# Designing an antibody Fv against ribosomal protein bS20

The target is small ribosomal subunit protein bS20 from the PVC group: MPHHQAQKKSLRQDAKRYERNRSAKSRVRTLEKKLRATLAKGDVEGARAQFKDVQKALDHAKSRKLLKAETVSRKKGQLAKHVNALAASSAQ

The starting Fv, numbered sequentially along each chain: VH: EVKLVESGGGLVQPGGSLSLSCAASGFTFSNYAMTWVRQPPGKALEWLALILDKAFGYTTEYSASVKGRFTISRDNSQSILYLQMNALRAEDSATYYCTRNGAFGPGRSYWGQGTTLTVSS VL: DIQMTQSPASLSVSVGETVTITCRATKNIYDILAWYQQKQGRSPQLLVYAADKLADGVPSRFSGSGSGTQFSLRINSLQSEDFGNYYCQHSWDFPMTFGGGTKLEIK

This is the structural model for those sequences.
Amino acid sequence: MPHHQAQKKSLRQDAKRYERNRSAKSRVRTLEKKLRATLAKGDVEGARAQFKDVQKALDHAKSRKLLKAETVSRKKGQLAKHVNALAASSAQ
Amino acid sequence: EVKLVESGGGLVQPGGSLSLSCAASGFTFSNYAMTWVRQPPGKALEWLALILDKAFGYTTEYSASVKGRFTISRDNSQSILYLQMNALRAEDSATYYCTRNGAFGPGRSYWGQGTTLTVSS
Amino acid sequence: DIQMTQSPASLSVSVGETVTITCRATKNIYDILAWYQQKQGRSPQLLVYAADKLADGVPSRFSGSGSGTQFSLRINSLQSEDFGNYYCQHSWDFPMTFGGGTKLEIK
Repeated sequence: MPHHQAQKKSLRQDAKRYERNRSAKSRVRTLEKKLRATLAKGDVEGARAQFKDVQKALDHAKSRKLLKAETVSRKKGQLAKHVNALAASSAQ
Repeated sequence: EVKLVESGGGLVQPGGSLSLSCAASGFTFSNYAMTWVRQPPGKALEWLALILDKAFGYTTEYSASVKGRFTISRDNSQSILYLQMNALRAEDSATYYCTRNGAFGPGRSYWGQGTTLTVSS
Repeated sequence: DIQMTQSPASLSVSVGETVTITCRATKNIYDILAWYQQKQGRSPQLLVYAADKLADGVPSRFSGSGSGTQFSLRINSLQSEDFGNYYCQHSWDFPMTFGGGTKLEIK
């Protein structure tokens, strides 16, 4: 009985962890796609707000070890460059 | 009225240093990214360096041709943009422009009159 | 770095003619492209921003078009004040490179 209950609990916890991990990665991809679409439209204020959301999601994924620190830093750097370029090219 | 005035150009020997200034007026300086662009005599415009506004933490970007030798900076209290130029070469000889421009703007451009640097022995 | 290839390098044309100047980017820059006019001894002046939007005070004989990697500046019915140098520039990424320029001369 205890061996079977411990095994079942472990399987349920593994499934729950997998779902949280998949959801966190999917959120990063969704937010990044939304930001890139906003950048393509030239919407500086929308891009600034969405970039903050992407940074938060990337940091969350890093803290959960779903993405390596190097991957998070590279993605932040690439997206920051596009947001910064758009901001620099827009007056006021 | 938006106004940009460059100064500090002159004659410098190769390997020398020079600092350019750009006095800005007519707008809230800290709210705008600022750029240095140069143009050698009879040649094309070359983008050099940019410093972002307050909302983006005044971060900087450089062209490969000047990175490590030139430093862009700003004094937001005095509304002055700077370009510190070290290890100057003959190919750095150009007119240097201070500008507040972009491909996505309200349909206006603001350039200074330029200041001329000549690097020769 | 994104390179901008501008053509032709020079044009010799008469007043009243129509010209087209082209600019090609090595990567997709969407519509984040500007055109500048520079007369001899003067600072550049913005003609077109966001690929196809005229800057303030620019005559309607100027028009910009294109998106992605291919862009054009068209000048209909050239006037004597239109002669000079023309540059495209992108602002999609750093460095914000200029095209090599087009010199427009009186024939």

Every structure and outcome here is a computed prediction, not a laboratory measurement.

1. The starting design has no reliable placement on the target, so VH G102 has no known partners. Is the VH G102I candidate a poorer binder? Result: Yes, it is predicted to be poorer. The placement remains uncertain, so contacts cannot explain why.

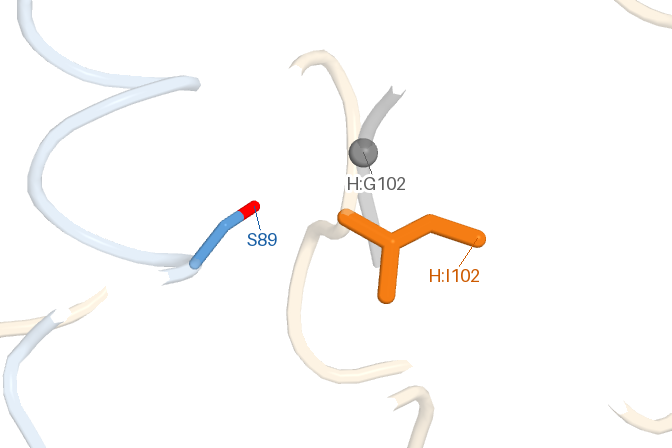
VH G102I near target S89, with the old binder overlaid on the new pose, the old side chain gray, the new one orange and target residues blue. These views use one predicted model apiece and draw its polar contacts as dashes; the text goes by what most predictions agree on, which may be fewer bonds.

2. VL S91, in CDR-L3, also has no assignable partners. How does VL S91F alter the interaction? Result: The predicted interaction is probably diminished. No dependable pose emerges to suggest a reason, and the starting design stays.

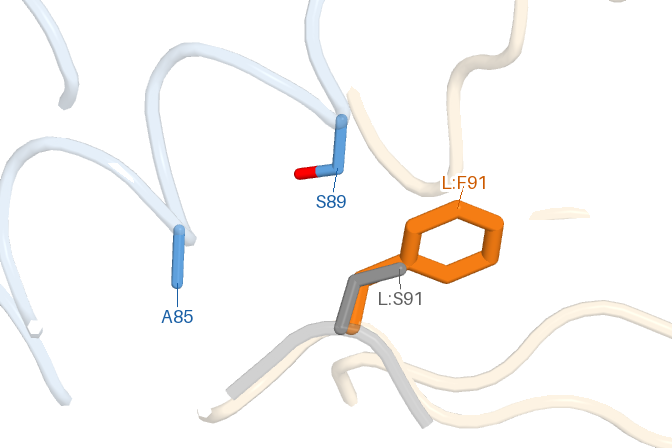
VL S91F with target A85 and S89.

3. VH P106 lies in CDR-H3, its contacts likewise unknown. Does VH P106Y help or hurt? Result: It hurts predicted binding. With an aromatic ring in place of the rigid proline, the Fv still finds no clear site, and the cause remains open.

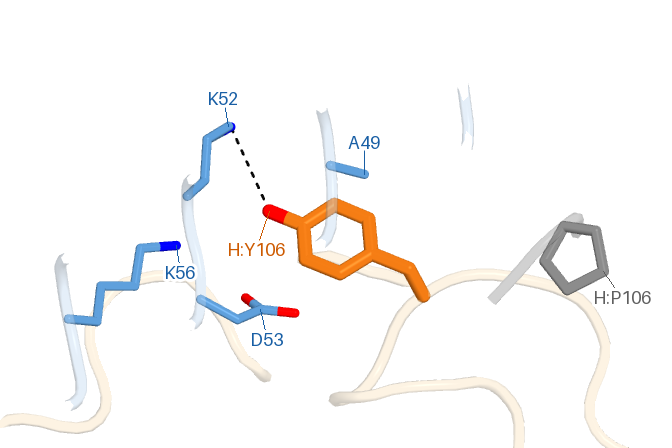
VH P106Y near target A49, K52, D53 and K56, with the old binder overlaid on the new pose.

4. VH F104, in the same loop, has no established contacts either. Does VH F104K improve binding? Result: Yes, predicted binding improves greatly. The Fv now has a defined pose, with the lysine against target G42 and S89 and its backbone hydrogen-bonded to that of S89. A flexible, charged side chain may suit this spot near the helix ends better than a bulky ring, although the backbone bond itself does not require lysine. This candidate becomes the best design so far.

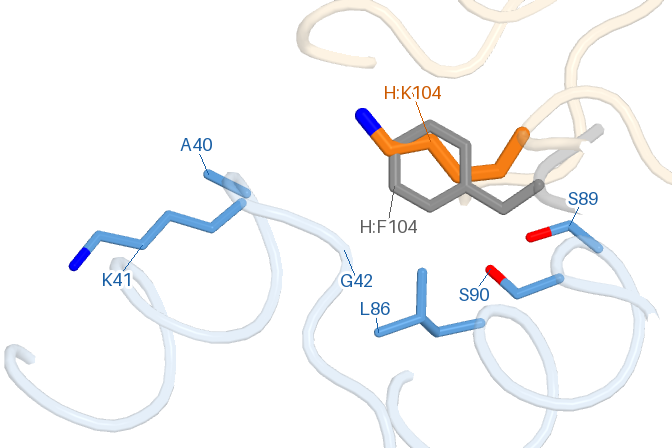
VH F104K among target A40, K41, G42, L86, S89 and S90.

5. VH G102 grazes target A88 and S89, while VH G105 makes backbone hydrogen bonds with target S89 and A91. Is VH G102F+G105R a poorer binder than the best design so far? Result: Yes, it is modelled as poorer. The phenylalanine meets target S90, but the arginine finds no lasting partner. The pose shifts, bringing VL M96 onto target A88 while separating VH K104 from target S89 and VH F56 from target V44. The added bulk may crowd the loop, though neither replacement can be blamed alone.

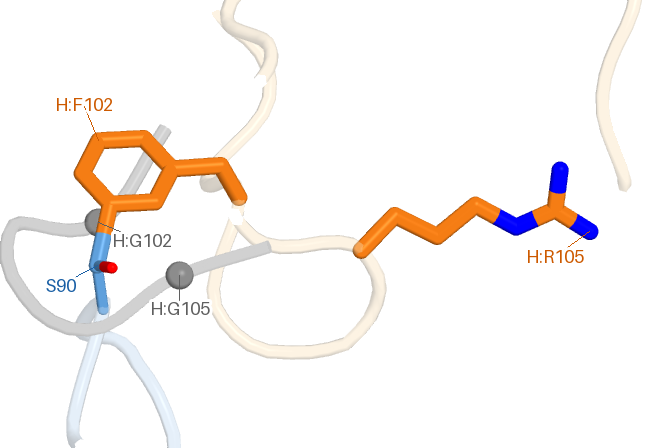
VH G102F+G105R near target S90, with the old binder overlaid on the new pose.

6. VH L52, in CDR-H2, rests against target N84 and A88. How does VH L52M alter the interaction? Result: It leaves the predicted interaction essentially unaltered. Methionine, similarly sized and nonpolar, covers the same residues, which probably explains the tie. VH F56 loses target V44 at no evident net cost. Leucine is kept.

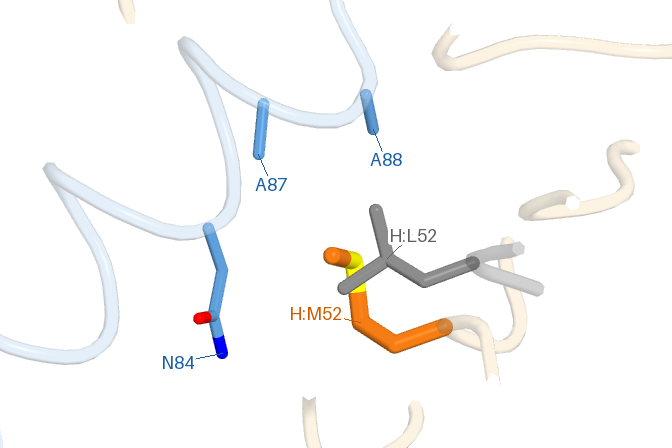
VH L52M beside target N84, A87 and A88.

7. VH N31, in CDR-H1, only brushes target Q92. Does VH N31D help or hurt? Result: It hurts, according to the prediction. The aspartate has no stable partner, and the Fv moves. VH N101 gains packing and a hydrogen bond at target A88, and VL A34 reaches target A91, but VH K104 loses target S89 and VH F56 loses target V44. Even on a basic target, an acid may offer little without a positive charge to pair with.

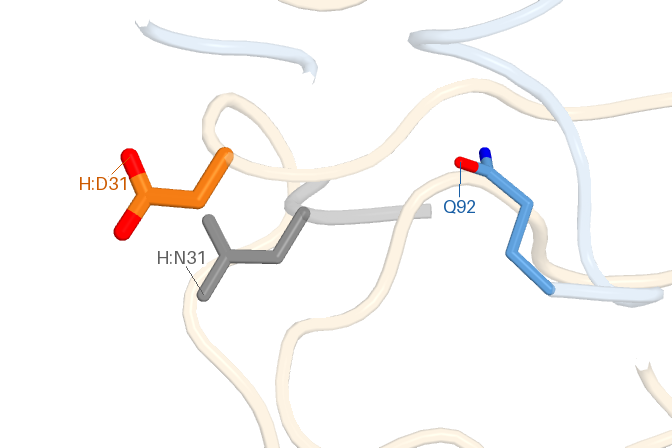
VH N31D near target Q92.

8. VH L50, in CDR-H2, presses on target A88, and VH G102 lightly touches target A88 and S89. Does VH L50I+G102S improve binding? Result: No, it makes predicted binding far worse. The Fv can no longer be placed reliably. Isoleucine may fit poorly against target A88, or CDR-H3 may need glycine's small size and flexibility. The pair cannot separate these explanations, though every candidate replacing VH G102 up to here has lost ground.

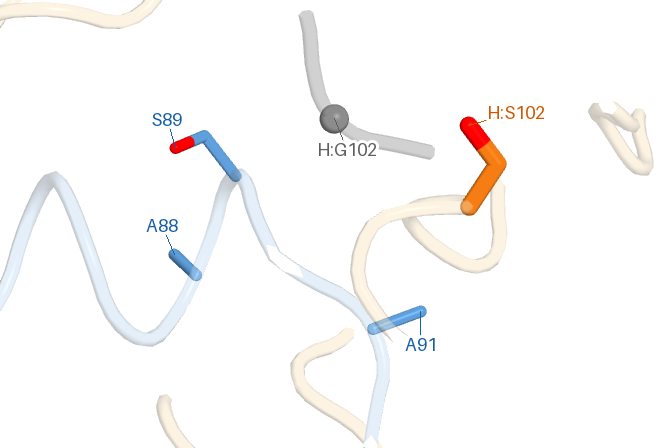
VH G102S near target A88, S89 and A91, with the candidate overlaid on the earlier pose.

9. VH L52 contacts target N84 and A88, while VL Y30, in CDR-L1, lies against target A40. Is VH L52I + VL Y30K a poorer binder than the best design so far? Result: Yes, it is predicted to be much poorer. The defined pose is lost. Unlike the tolerated methionine, isoleucine branches next to the backbone and may fit the helix badly. Losing the tyrosine's broad ring could equally be responsible.

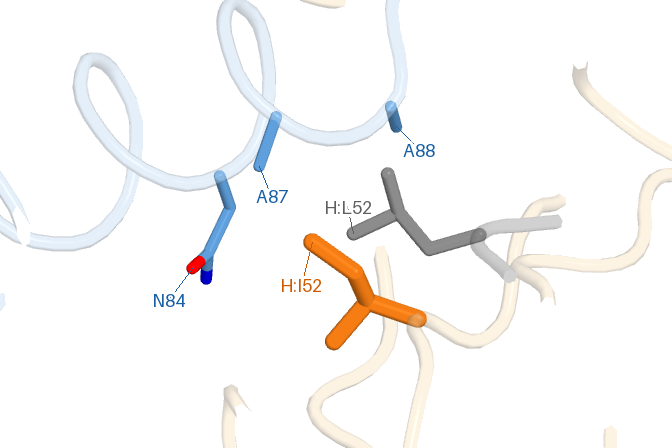
VH L52I with target N84, A87 and A88.

10. VH Y32, in CDR-H1, touches target A91 and Q92, and VH F56, in CDR-H2, spans target V44, R48 and A87. How does VH Y32W+F56I alter the interaction? Result: The modelled interaction is diminished. The tryptophan merely skims target Q92, and the isoleucine retains only target R48. VH E61 loses its salt bridge to target K81, and VH K104 lets go of target S89. Both new side chains pack less extensively, suggesting that shape matters beyond hydrophobicity.

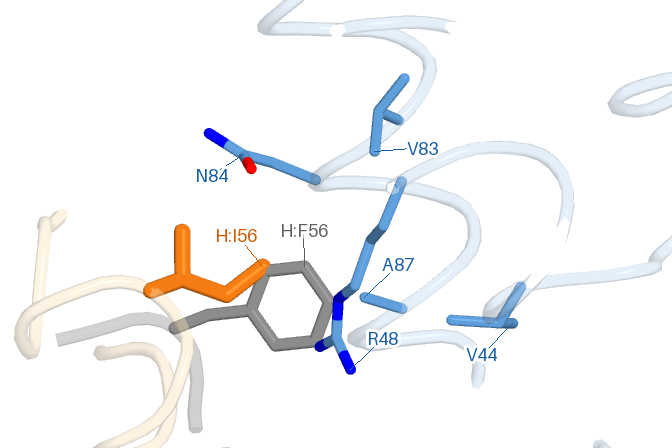
VH F56I among target V44, R48, V83, N84 and A87.

11. In CDR-L3, VL D93 sits against target H82, and VL F94 against target N84 and A85. Does VL D93N+F94R help or hurt? Result: It severely hurts predicted binding, and no trustworthy pose remains. Removing an acid and adding a base near target K81 may cause repulsion, and arginine may be a poor cover for the nonpolar target A85. The best design so far still carries only VH F104K.

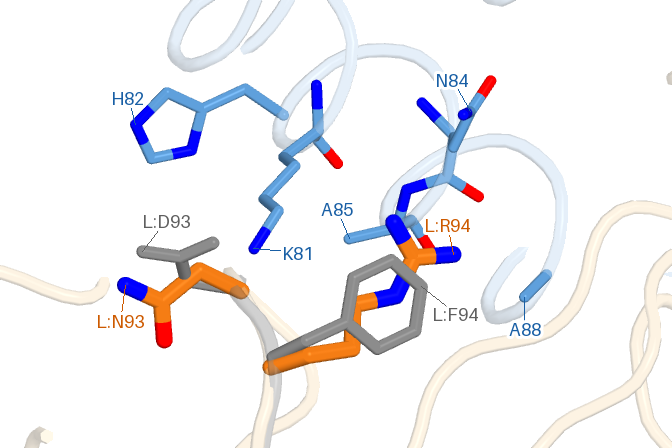
VL D93N+F94R near target K81, H82, N84, A85 and A88, with the candidate overlaid on the earlier pose.

12. VH N101 makes only glancing contact with target A88, while VH G105 bonds to the backbone of target S89 and A91. Does VH N101T+G105P improve binding? Result: Yes, binding is predicted to improve. The threonine hydrogen-bonds to the backbone of target A88, while the proline has no persistent contact. In the shifted pose, the VH G102 backbone bonds to target A88 and S90, and VH A103 meets target Q92. VH K104 loses target S89, and VH F56 loses target V44. Those losses also accompanied poorer candidates, so they alone do not decide the outcome. Threonine may anchor a loop that proline stiffens, but their shares are unknown. Both are carried forward.

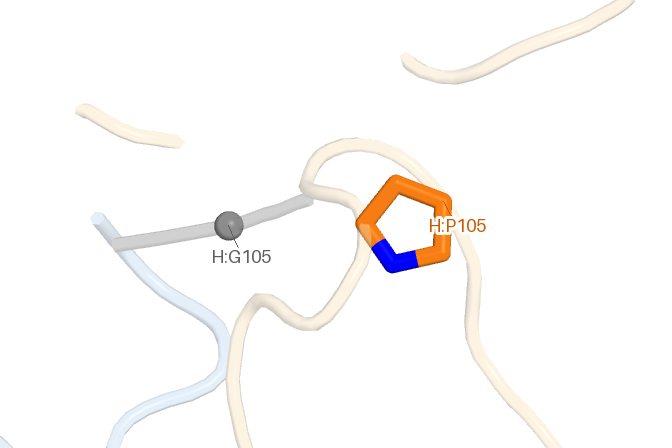
VH G105P, with the old binder overlaid on the new pose and no target residue close enough to draw.

13. The backbone of VH A55, in CDR-H2, hydrogen-bonds to target R48, and VL F94 now covers target K81, N84 and A85. Is VH A55G + VL F94L a poorer binder than the best design so far? Result: No, it is predicted to be a better binder. The glycine keeps the bond, and the leucine keeps target K81 and A85. Framework residue VH E61 now hydrogen-bonds to target N84, VH L52 adds target A87, and VH F56 regains target V44, although VH G102 and A103 give up some backbone bonds. Glycine may let CDR-H2 settle closer, or the smaller leucine may open access to target N84. Both replacements are kept.

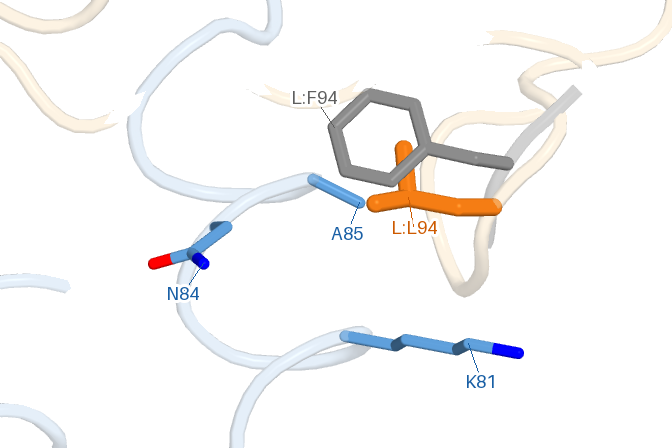
VL F94L beside target K81, N84 and A85.

14. VH T101 nestles against target A88 and hydrogen-bonds to its backbone. How does VH T101Y alter the interaction? Result: The computed interaction is sharply diminished. The tyrosine touches target A88 and S89 but lacks the threonine's bond. VH G102 trades its backbone bond with target S89 for one with A88, and VL A34 and Y49 lose target A91. New bonds from VH A103 to target S89 and from VL D93 to target H82 do not compensate. The large ring probably displaces the target's tail from VL, and threonine stays.

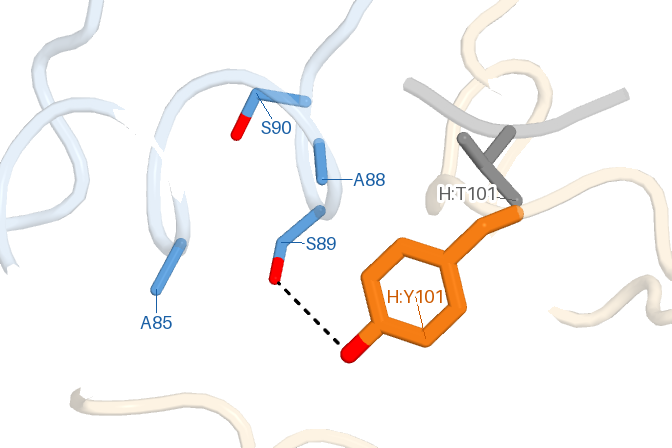
VH T101Y among target A85, A88, S89 and S90.

15. VH L52 now lies across target N84, A87 and A88, and VL A34, in CDR-L1, touches target A91. Does VH L52I + VL A34R help or hurt? Result: It greatly hurts predicted binding. The isoleucine holds only target N84, and the arginine scarcely reaches target S89. Target A91 moves to VH Y32 and K104, while CDR-H3 loses contacts with target A88, S89 and Q92. Arginine may be too large for the alanine's niche. Both candidates containing VH L52I fare very badly, but neither isolates it.

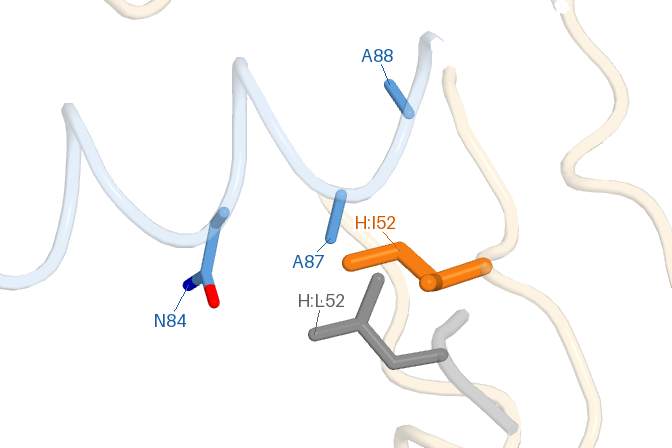
VH L52I near target N84, A87 and A88.

The best design overall is candidate 13, carrying VH A55G+N101T+F104K+G105P and VL F94L. It has a confidently modelled interface and is predicted to bind far better than the start: VH: EVKLVESGGGLVQPGGSLSLSCAASGFTFSNYAMTWVRQPPGKALEWLALILDKGFGYTTEYSASVKGRFTISRDNSQSILYLQMNALRAEDSATYYCTRTGAKPPGRSYWGQGTTLTVSS VL: DIQMTQSPASLSVSVGETVTITCRATKNIYDILAWYQQKQGRSPQLLVYAADKLADGVPSRFSGSGSGTQFSLRINSLQSEDFGNYYCQHSWDLPMTFGGGTKLEIK

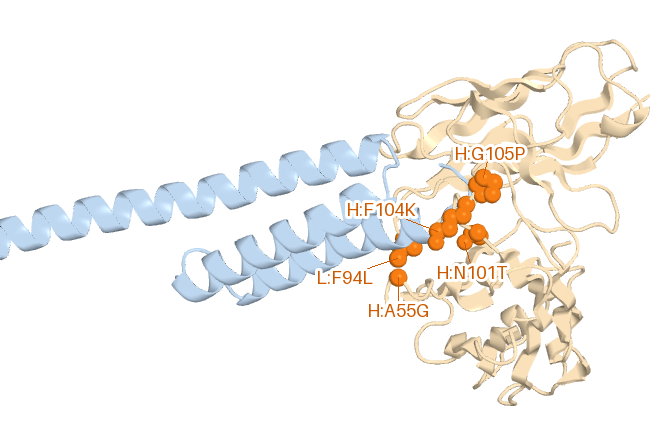
The final complex, with the target pale blue, the binder pale orange and side chains that differ from the start as orange spheres.

What does this target want from a binder? The predictions favor close nonpolar packing on its alanine-rich last helix, with hydrogen bonds to the backbone where that helix gives way to the tail. VH A33, L50 and L52 gather around target A88, while VL I32, L94 and M96 cover target A85 and L86. Aromatic rings extend the interface, with VH F56 on target V44, R48 and A87, VL Y30 on target A40, and VL W92 on target L39 and H82. The tail rests on VL A34 and Y49 and bonds to VH G102, VL A50 and VL S91.

In CDR-H3, the predictions favor a small hydrogen-bonding side chain at VH 101, paired with proline at VH 105, and glycine at VH 102. Lysine in place of phenylalanine at VH 104 is the only gain traced to a single replacement, though it has no steady contact in the final complex. Glycine at VH 55 and leucine at VL 94 are favored together, and VH 52 accepts leucine or methionine.

The predictions disfavor bulk at VH 101 or 102 and aspartate at VH 31. With less certainty, because these replacements come in pairs, they also argue against isoleucine at VH 50, 52 or 56, and against positive side chains at VL 30, 34 or 94, where the binder meets the target's alanines.